The target is a carboxymuconolactone decarboxylase-like domain-containing protein, possibly a single domain of it.

Target sequence: MESLKEISPDFARYLIEFPFGDIYARPGLDLRQREIATIAALTALGNARPQLEVHIAAGLNVGLSQQEIIEIVMQMAVYAGFPAAINGLNAAKTVFDRHPTS

Starting nanobody (VHH), numbered sequentially along the chain: QVKLEESGGGLVQAGGSLRLSCAASERIDDAVSDAWFRQAPGAEREFVAVIYKLYGATYYADSVKGRFTISRDNAKVTVYLQMNNLKREDTAVYFCAVSLIFGKFDNPENYAYWGQGTQVTVSS

Here is the predicted structure of the unmutated complex.
């Protein structure tokens, strides 16, 4: 991924400060719960596959299981339709292939 | 096991510059961010700078903003900290760290891998 700092240093700073410095740090949800919500939202949007893959990997690293991620993505078929859910499952498979389970 | 190794520390006069490097022993595919922390004698480890893999977004502690630049060379699996206009207050051991999660970037507990540290000493 290209450096956003070269194009817009202020926007790159805001991208860190607000989502991860402020929103994710609020005590109302833990990081597992944050990544559940993020994976769901990115799956439903359907146009953010690079971000979805990054957050699926982060989800595994905060303790979500592969099965939990599959359930989150499948649930989006209800709200965003089967094409978005299928694309989300394909993104998850790409990440899982890099994350051999024990 | 992934190992991080810092280099480039040393003694420098106030107003001078140093460039720190942090090399990983292997590529960390699900790394979210790379960061620099520092620790002065008798103090707690404090955040210096972070760079995110996603979009290359960066953030700096107020005390170093405008003087330090974090960057990453993806081809070499290496993270850099360019430190300009160094002050005596910058004297510390500098640590690189890698996070696999989107936790708060200035909390050391959110980093999975740490280097051993490199000493930076700024003299008058």
């Amino acid at each position: 991924m290209e450096s956003l700092k070269e194009i817009s240093p202020d926007f790159a700073r805001y991208l860190i400060e607000f989502p991860f410095g402020d929103i994710y740090a609020r005590p109302g949800l833990d990081l597992r719960q944050r990544e559940i919500a993020t994976i769901a939202a990115l799956t439903a949007l359907g146009n953010a596959r690079p971000q979805l893959e990054v957050h699926i990997a982060a989800g595994l690293n905060v303790g979500l299981s592969q099965q939990e991620i599959i359930e989150i993505v499948m649930q989006m078929a209800v709200y965003a339709g089967f094409p978005a859910a299928i694309n989300g499952l394909n993104a998850a498979k790409t990440v899982f292939d890099r994350h051999p389970t024990s | 096991q992934v190992k991080l190794e810092e280099s480039g520390g040393g003694l420098v006069q106030a107003g001078g510059s140093l460039r720190l490097s942090c090399a990983a022993s292997e590529r960390i595919d699900d790394a979210v961010s790379d960061a620099w922390f520092r620790q002065a004698p008798g103090a707690e480890r404090e955040f210096v700078a972070v760079i995110y893999k996603l979009y290359g977004a960066t953030y700096y502690a107020d005390s170093v903003k405008g003087r330090f630049t974090i960057s990453r060379d993806n081809a070499k699996v290496t993270v850099y900290l360019q430190m300009n206009n160094l002050k005596r207050e910058d004297t510390a051991v500098y640590f690189c760290a890698v996070s696999l999660i989107f936790g708060k970037f200035d909390n050391p507990e959110n980093y999975a891998y740490w280097g051993q540290g490199t000493q930076v000493t700024v003299s008058s």

All structures and outcomes described here are computed, and none rests on a binding measurement.

Trial 1 changes the binder's aspartate 29 to tryptophan in CDR1 and alanine 57 to asparagine in CDR2, and the pair is predicted to be advantageous. Asn57 keeps alanine's packing against target Ala12 and Ile16, and its amide adds a hydrogen bond to the Ala12 backbone. Neither residue at position 29 makes a steady contact, and binder Asp30 loses its hydrogen bond to target His99. The new bond is a plausible source of the gain, although the mutations are not tested separately. Both are carried forward in the best design so far, called the parent.

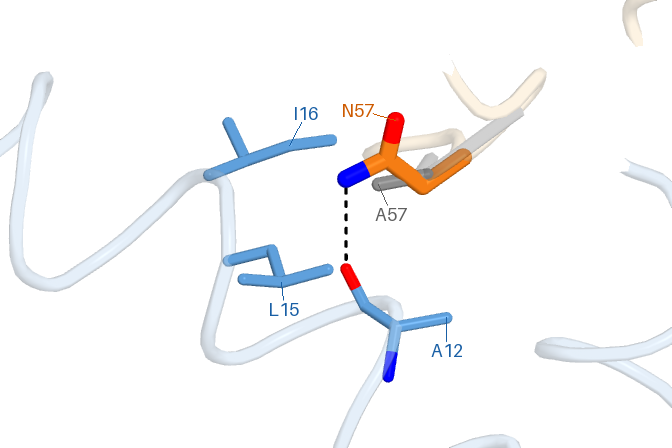
Alanine 57 to asparagine beside target Ala12, Leu15 and Ile16, with the old side chain in gray, the new one in orange and target residues in blue. In every panel, a dashed line is a polar contact in that particular model; a bond that most other predictions lack is treated as absent in the text.

Trial 2, tyrosine 52 to phenylalanine in CDR2, is disfavored by the calculation. Tyr52 lies against Ile16 and Phe20, a hydrophobic patch on a target helix. Phenylalanine retains the ring, yet the variant cannot be placed on the target with confidence. The parent's contacts do not explain why the hydroxyl should matter. Tyr52 stays.

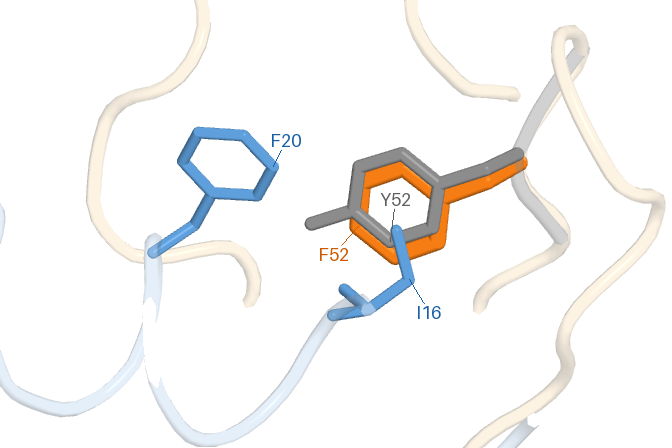
Tyrosine 52 to phenylalanine, with target Ile16 and Phe20.

In trial 3, aspartate 30 to asparagine in CDR1 is predicted to impair binding severely. Asp30 hydrogen-bonds to target Asn61, whereas the variant has no reliable binding geometry. Because the two side chains are nearly the same size, the negative charge or the hydrogen-accepting ability of the carboxylate is probably what counts. The mutation is dropped.

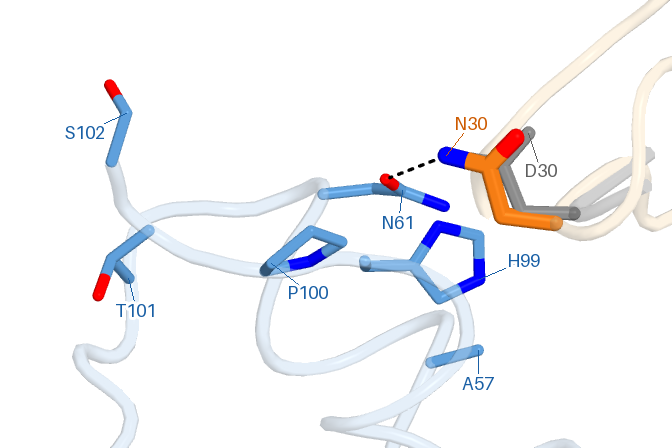
Aspartate 30 to asparagine near target Ala57, Asn61 and His99.

Trial 4 changes lysine 104 to arginine in CDR3 and is computed to be favorable. Lys104 rests against target Ala25. Arginine preserves that contact, also packs against target Gly21 and hydrogen-bonds to its backbone. The charge is unchanged, so the benefit likely comes from the broader guanidinium group, a good donor for a backbone carbonyl. Arg104 joins the parent.

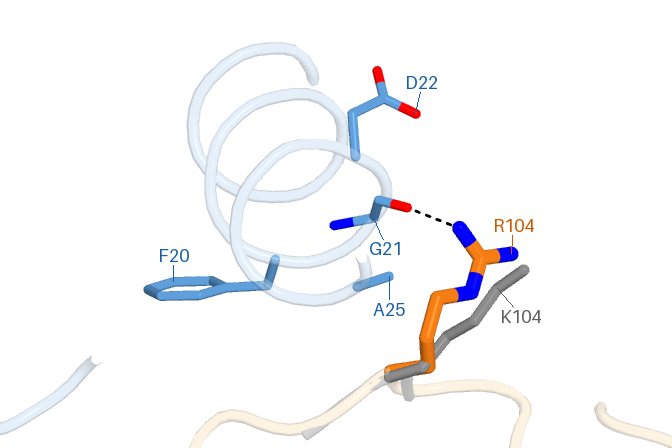
Lysine 104 to arginine, with target Phe20, Gly21, Asp22 and Ala25.

Aspartate 106 to serine, the CDR3 mutation of trial 5, is computed to be unfavorable. Neither side chain holds a steady contact with the target, but nearby binder Arg104 loses its packing on target Ala25. The effect seems indirect, perhaps because aspartate helps to position the loop, and Asp106 is retained.

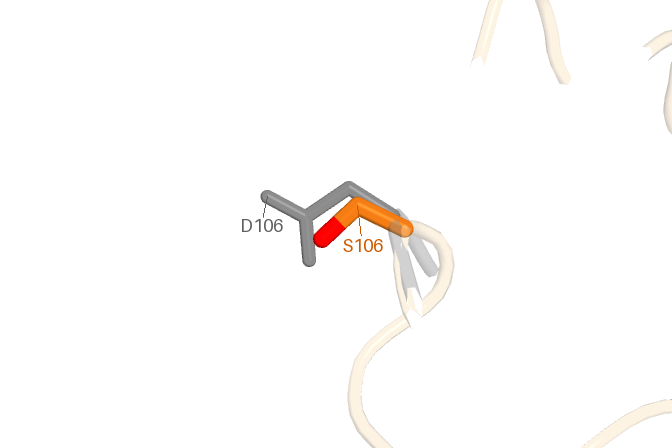
Aspartate 106 to serine, with no target residue close enough to be drawn.

Trial 6, phenylalanine 105 to isoleucine in CDR3, is strongly disfavored by the calculation. The ring packs against target Ile16, while isoleucine finds no lasting contact. CDR2 also loosens, with Leu54 leaving target Gln51 and Val54, and Asn57 losing its packing on target Ala12. In this parent, the smaller side chain appears to leave a gap that unsettles the wider interface. The parent is unchanged.

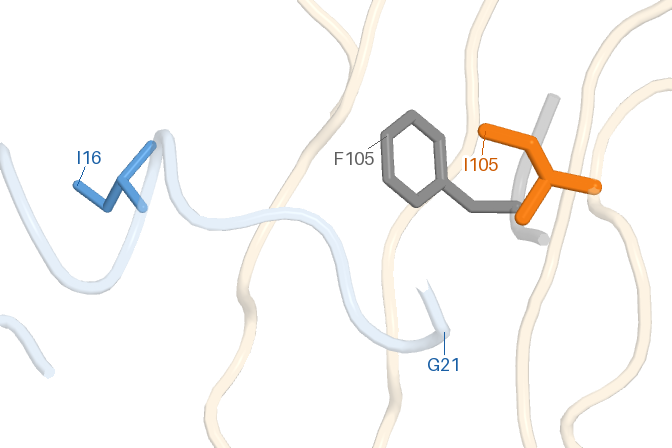
Phenylalanine 105 to isoleucine, with target Ile16 and Gly21.

Trial 7 combines leucine 54 to methionine and threonine 58 to glutamate in CDR2 with glycine 103 to leucine in CDR3, and is predicted to be highly damaging. In the parent, Leu54 sits against target Pro50, Gln51 and Val54. Binder Thr58 only grazes target Lys5 and Ile16, as binder Gly103 does target Phe20 and Leu31. The variant's placement is uncertain, so the loss cannot be traced to altered packing, added charge or added bulk. None of these mutations is kept.

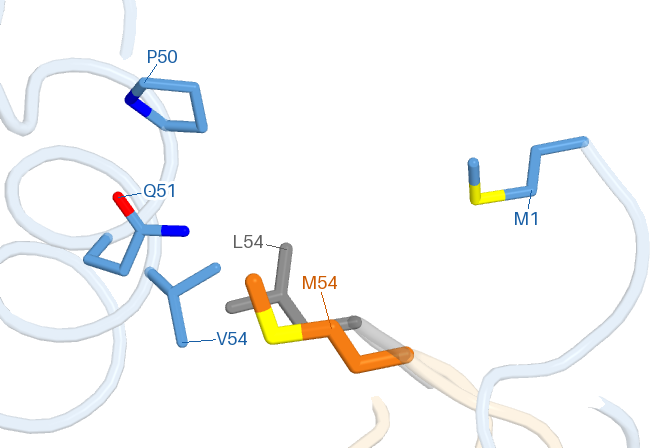
Leucine 54 to methionine among target Met1, Pro50, Gln51 and Val54.

In trial 8, tyrosine 59 to leucine in CDR2 is predicted to improve binding. Tyr59 packs against target Arg13, Ile16 and Glu17 and hydrogen-bonds to Glu17. Leucine gives up the bond but covers the same residues. This suggests that nonpolar contact with Ile16 and the carbon stems of its charged neighbors matters more here than the polar link. Leu59 is carried forward.

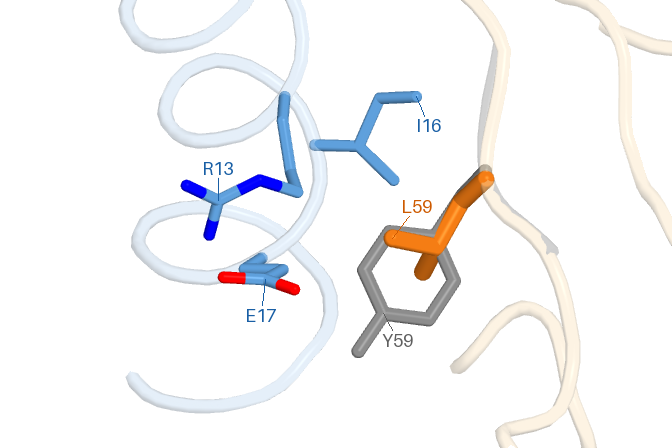
Tyrosine 59 to leucine against target Arg13, Ile16 and Glu17.

Trial 9 changes leucine 59 to isoleucine and is computed to be very unfavorable. Ile59 still meets target Ile16 and Glu17 but no longer reaches Arg13. Binder Tyr52 also loses target Phe20, and binder Phe105 loses target Ile16. Unlike leucine and tyrosine, isoleucine branches next to the backbone, a shape that may fit this helix face poorly. Leu59 remains.

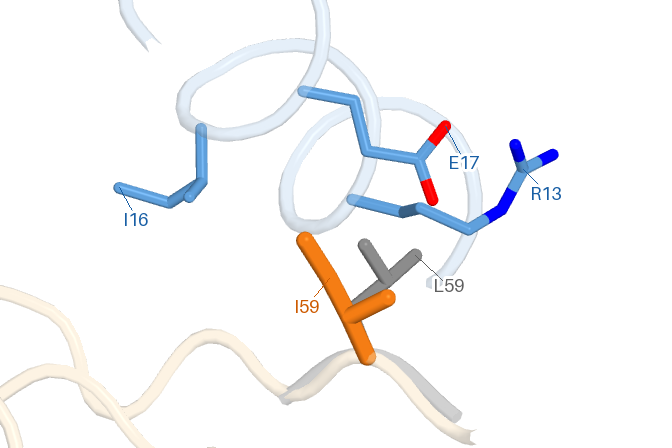
Leucine 59 to isoleucine, with target Arg13, Ile16 and Glu17.

Trial 10 brings together valine 32 to isoleucine in CDR1 with phenylalanine 102 to methionine and phenylalanine 105 to isoleucine in CDR3, a set that is strongly disfavored by the calculation. Phe102 occupies a site formed by target Phe20, Tyr24, Val54, His55 and Ala58. Methionine lets go of Val54 and Ala58, which binder Ile32 picks up from a position that had no steady contact. Binder residue 105 shifts from target Ile16 and Gly21 to Phe20, and binder Thr58 gains a hydrogen bond to target Lys5. The new contacts apparently do not make up for the loss of both rings, and the set is discarded.

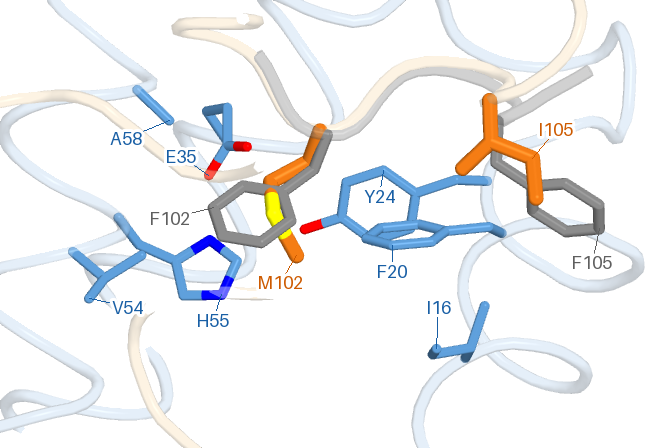
Phenylalanine 102 to methionine and phenylalanine 105 to isoleucine, with target residues including Ile16, Phe20, Tyr24 and His55.

Tyrosine 55 to phenylalanine in CDR2, trial 11, is predicted to impair binding. Tyr55 packs against target Leu4 and Leu15 and hydrogen-bonds to Gln51. Phenylalanine touches Leu4 and Gln51 but loses both the bond and Leu15. The hydroxyl probably anchors the ring at this partly polar site, and the parent keeps it.

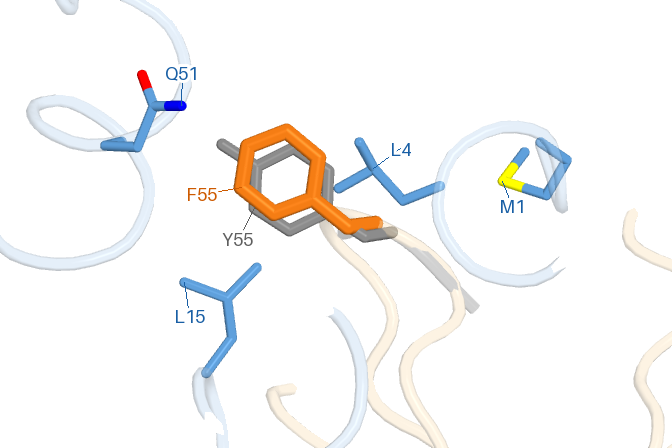
Tyrosine 55 to phenylalanine near target Met1, Leu4, Leu15 and Gln51.

Trial 12 pairs aspartate 30 to glutamine in CDR1 with glycine 103 to valine in CDR3 and is predicted to be severely damaging. The parent's Asp30 bonds to target Asn61 and its Gly103 skims target Phe20 and Leu31, but no trustworthy complex emerges for the variant. Removing the carboxylate could be enough, as in trial 3, although valine may also constrain the loop. Neither mutation is adopted.

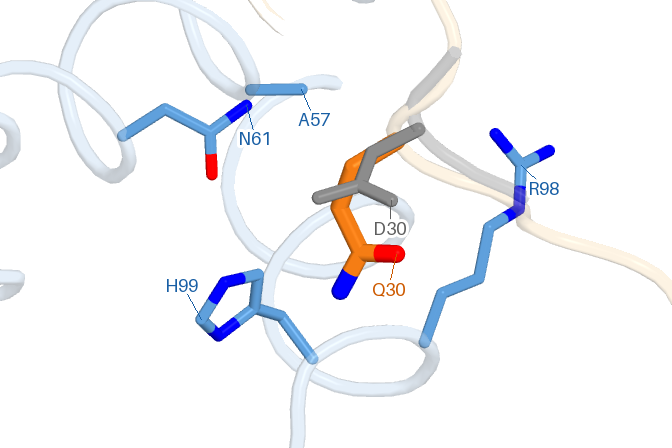
Aspartate 30 to glutamine near target Ala57, Asn61, Arg98 and His99.

In trial 13, asparagine 57 to alanine in CDR2 and phenylalanine 105 to proline in CDR3 are together computed to be highly unfavorable. Ala57 retains target Ile16 but neither bonds to nor packs on Ala12. Where binder Phe105 packed on target Ile16 and Gly21, proline only brushes Phe20 and Gly21, and binder Tyr52 loses target Phe20. Both loops seem to lose their hold on the same helix, so blame cannot be divided. The parent stands.

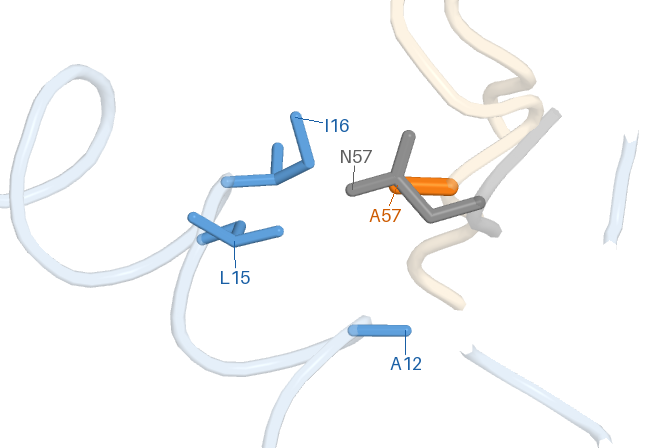
Asparagine 57 to alanine, with target Ala12, Leu15 and Ile16.

Trial 14 changes threonine 58 to asparagine in CDR2, and leucine 100 to tyrosine and phenylalanine 102 to leucine in CDR3, and is predicted to impair binding greatly. The parent's Thr58 is peripheral, but its Leu100 packs on target Asn61 and bonds to it through the backbone, and its Phe102 fills the site around target Tyr24 and His55. The variant cannot be docked with confidence. Disturbed CDR3 packing is a plausible but unproven cause, and the mutations are rejected.

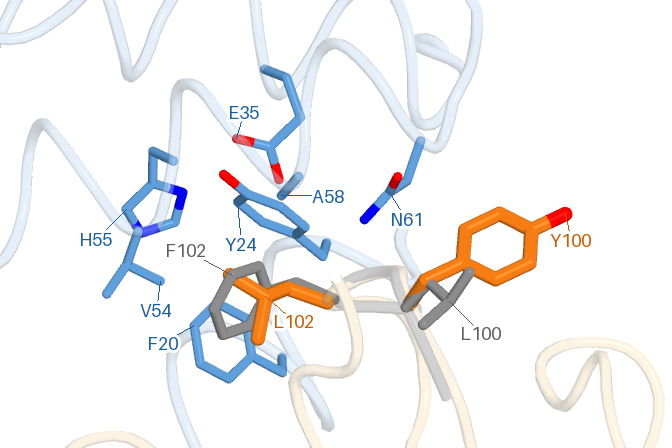
Phenylalanine 102 to leucine and leucine 100 to tyrosine, with target residues including Phe20, Tyr24, His55 and Asn61.

Trial 15, glycine 103 to phenylalanine in CDR3, is disfavored by the calculation. The ring turns a glancing contact with target Leu31 into real packing, but adjacent binder Arg104 loses its hydrogen bond to the backbone of target Gly21. Glycine may permit a loop shape that is worth more than the added contact, and it is retained.

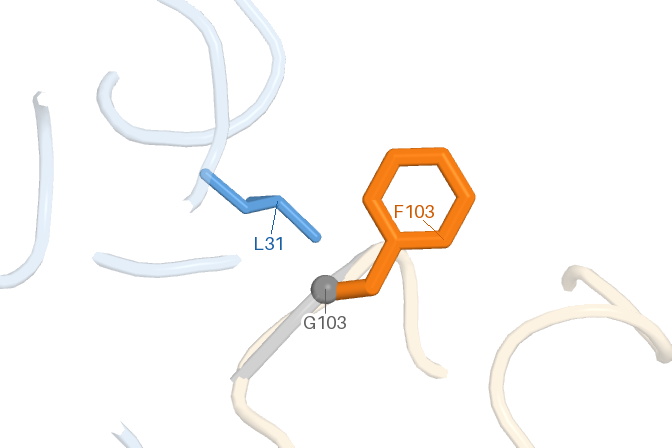
Glycine 103 to phenylalanine beside target Leu31.

Trial 16 couples asparagine 57 to alanine in CDR2 with phenylalanine 102 to proline in CDR3 and is predicted to be very damaging. Ala57 again keeps target Ile16 and loses Ala12. Pro102 touches target Phe20, Tyr24 and Ala58 but, unlike phenylalanine, misses Val54 and His55. The missing hydrogen bond, the shorter reach and a stiffer backbone could each contribute. Neither mutation is kept.

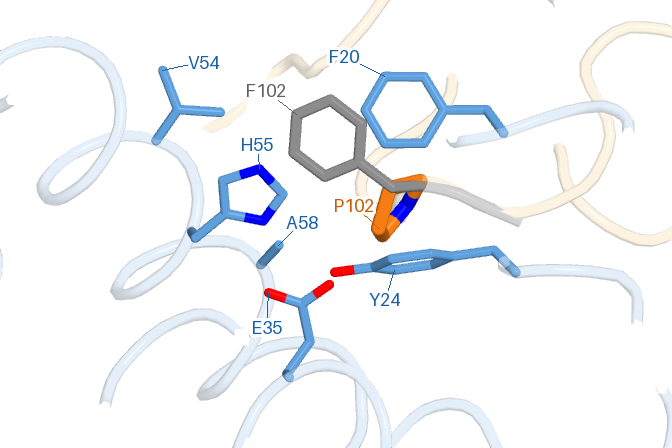
Phenylalanine 102 to proline, with target residues including Phe20, Tyr24, Val54, His55 and Ala58.

Trial 17 combines serine 33 to valine in CDR1 with phenylalanine 102 to methionine and phenylalanine 105 to isoleucine in CDR3, and is favored by the calculation. Ser33 had no steady contact, whereas Val33 packs on target Phe20, as binder Val32 now does too. Met102 holds target Phe20, Tyr24 and His55 while releasing Val54 and Ala58, and Ile105 keeps target Ile16 while trading Gly21 for Phe20. Trial 10 made the same CDR3 mutations in the same parent, so the difference lies in CDR1. Val33 plausibly completes a hydrophobic cluster around Phe20 that suits the smaller CDR3 side chains. All three mutations enter the parent.

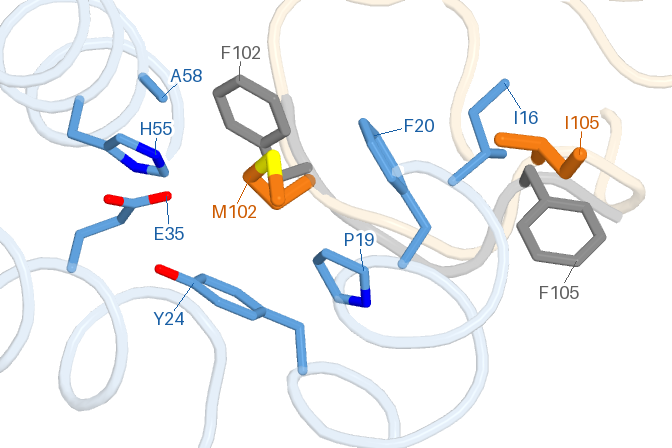
Phenylalanine 102 to methionine and phenylalanine 105 to isoleucine, with target residues including Ile16, Pro19, Phe20, Tyr24 and His55.

In trial 18, valine 32 to isoleucine in CDR1 is predicted to be advantageous. Ile32 stays on target Phe20 and extends to Val54. Binder Tyr52 also gains target Leu15, and binder Met102 gains target Pro19. The extra carbon may fill space left by the former ring at position 102. This mutation was also part of the disfavored trial 10, which suggests that it needs Val33 beside it. Ile32 is carried forward.

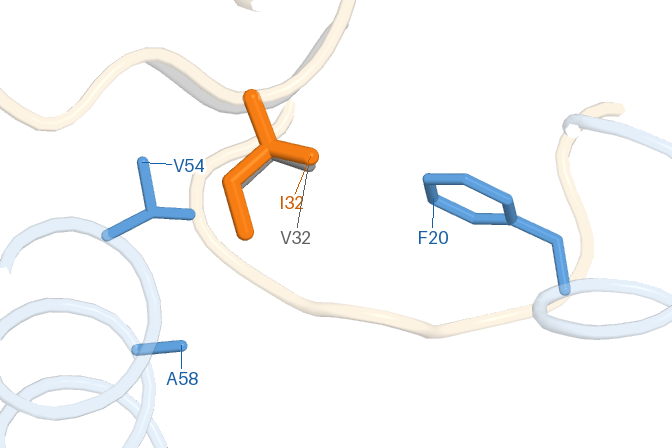
Valine 32 to isoleucine, with target Phe20, Val54 and Ala58.

Trial 19 changes tyrosine 52 to glycine and glycine 56 to leucine, both in CDR2, and is computed to be strongly unfavorable. Tyr52 covers target Leu15, Ile16 and Phe20, whereas glycine scarcely reaches Ile16. Leu56, like the glycine it replaces, only skims target Met1. Binder Tyr55 gains target Leu4, but binder Leu54 and Asn57 lose target Val54 and Leu15, respectively. The cavity left by the ring is the likeliest cause, though it is not tested alone. Both mutations are dropped.

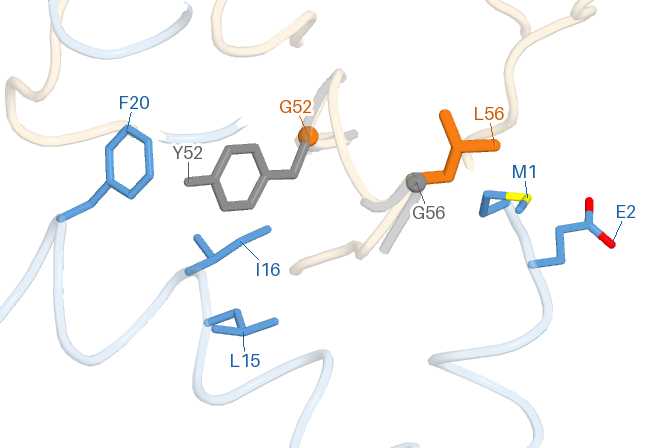
Tyrosine 52 to glycine and glycine 56 to leucine, with target Met1, Glu2, Leu15, Ile16 and Phe20.

The best design overall comes from trial 18. It is predicted to be far better than the starting nanobody, and its interface is modelled with confidence. It carries Trp29, Ile32, Val33, Asn57, Leu59, Met102, Arg104 and Ile105. In this complex, binder Trp29 packs on target Arg98, and binder Asp30 again bonds to target His99 as well as Asn61.

Final sequence: QVKLEESGGGLVQAGGSLRLSCAASERIWDAIVDAWFRQAPGAEREFVAVIYKLYGNTLYADSVKGRFTISRDNAKVTVYLQMNNLKREDTAVYFCAVSLIMGRIDNPENYAYWGQGTQVTVSS

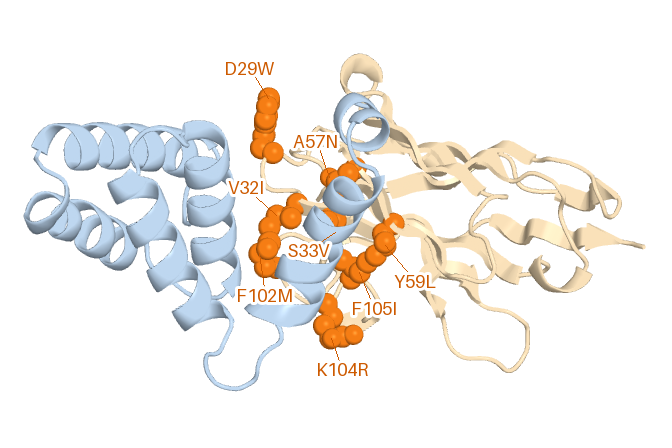
The final complex, with the target in pale blue, the binder in pale orange and side chains that differ from the start as orange spheres.

For this target, the predictions favor close hydrophobic packing around its helical residues Ile16 and Phe20. The binder supplies this with tyrosine at position 52, leucine at 59, and a cluster of Ile32, Val33, Met102 and Ile105, with Met102 also reaching target Tyr24 and His55. The cluster is best treated as a unit, since methionine at 102 and isoleucine at 105 are favored only in the company of Val33. Nonpolar binder residues Leu54, Leu100 and Ile101 extend the contact toward target Val54, Asn61 and Val62.

Around this core, the predictions favor specific polar groups on the binder: a carboxylate at 30 for target Asn61, a tyrosine hydroxyl at 55 for target Gln51, arginine at 104 for the backbone of target Gly21 and, less certainly, asparagine at 57 for the backbone of target Ala12. They argue against neutralizing binder Asp30 or Asp106, removing the hydroxyl of Tyr52 or Tyr55, placing isoleucine at 59 or adding bulk at Gly103. Prolines at 102 and 105 appear only in strongly disfavored combinations and are also best avoided.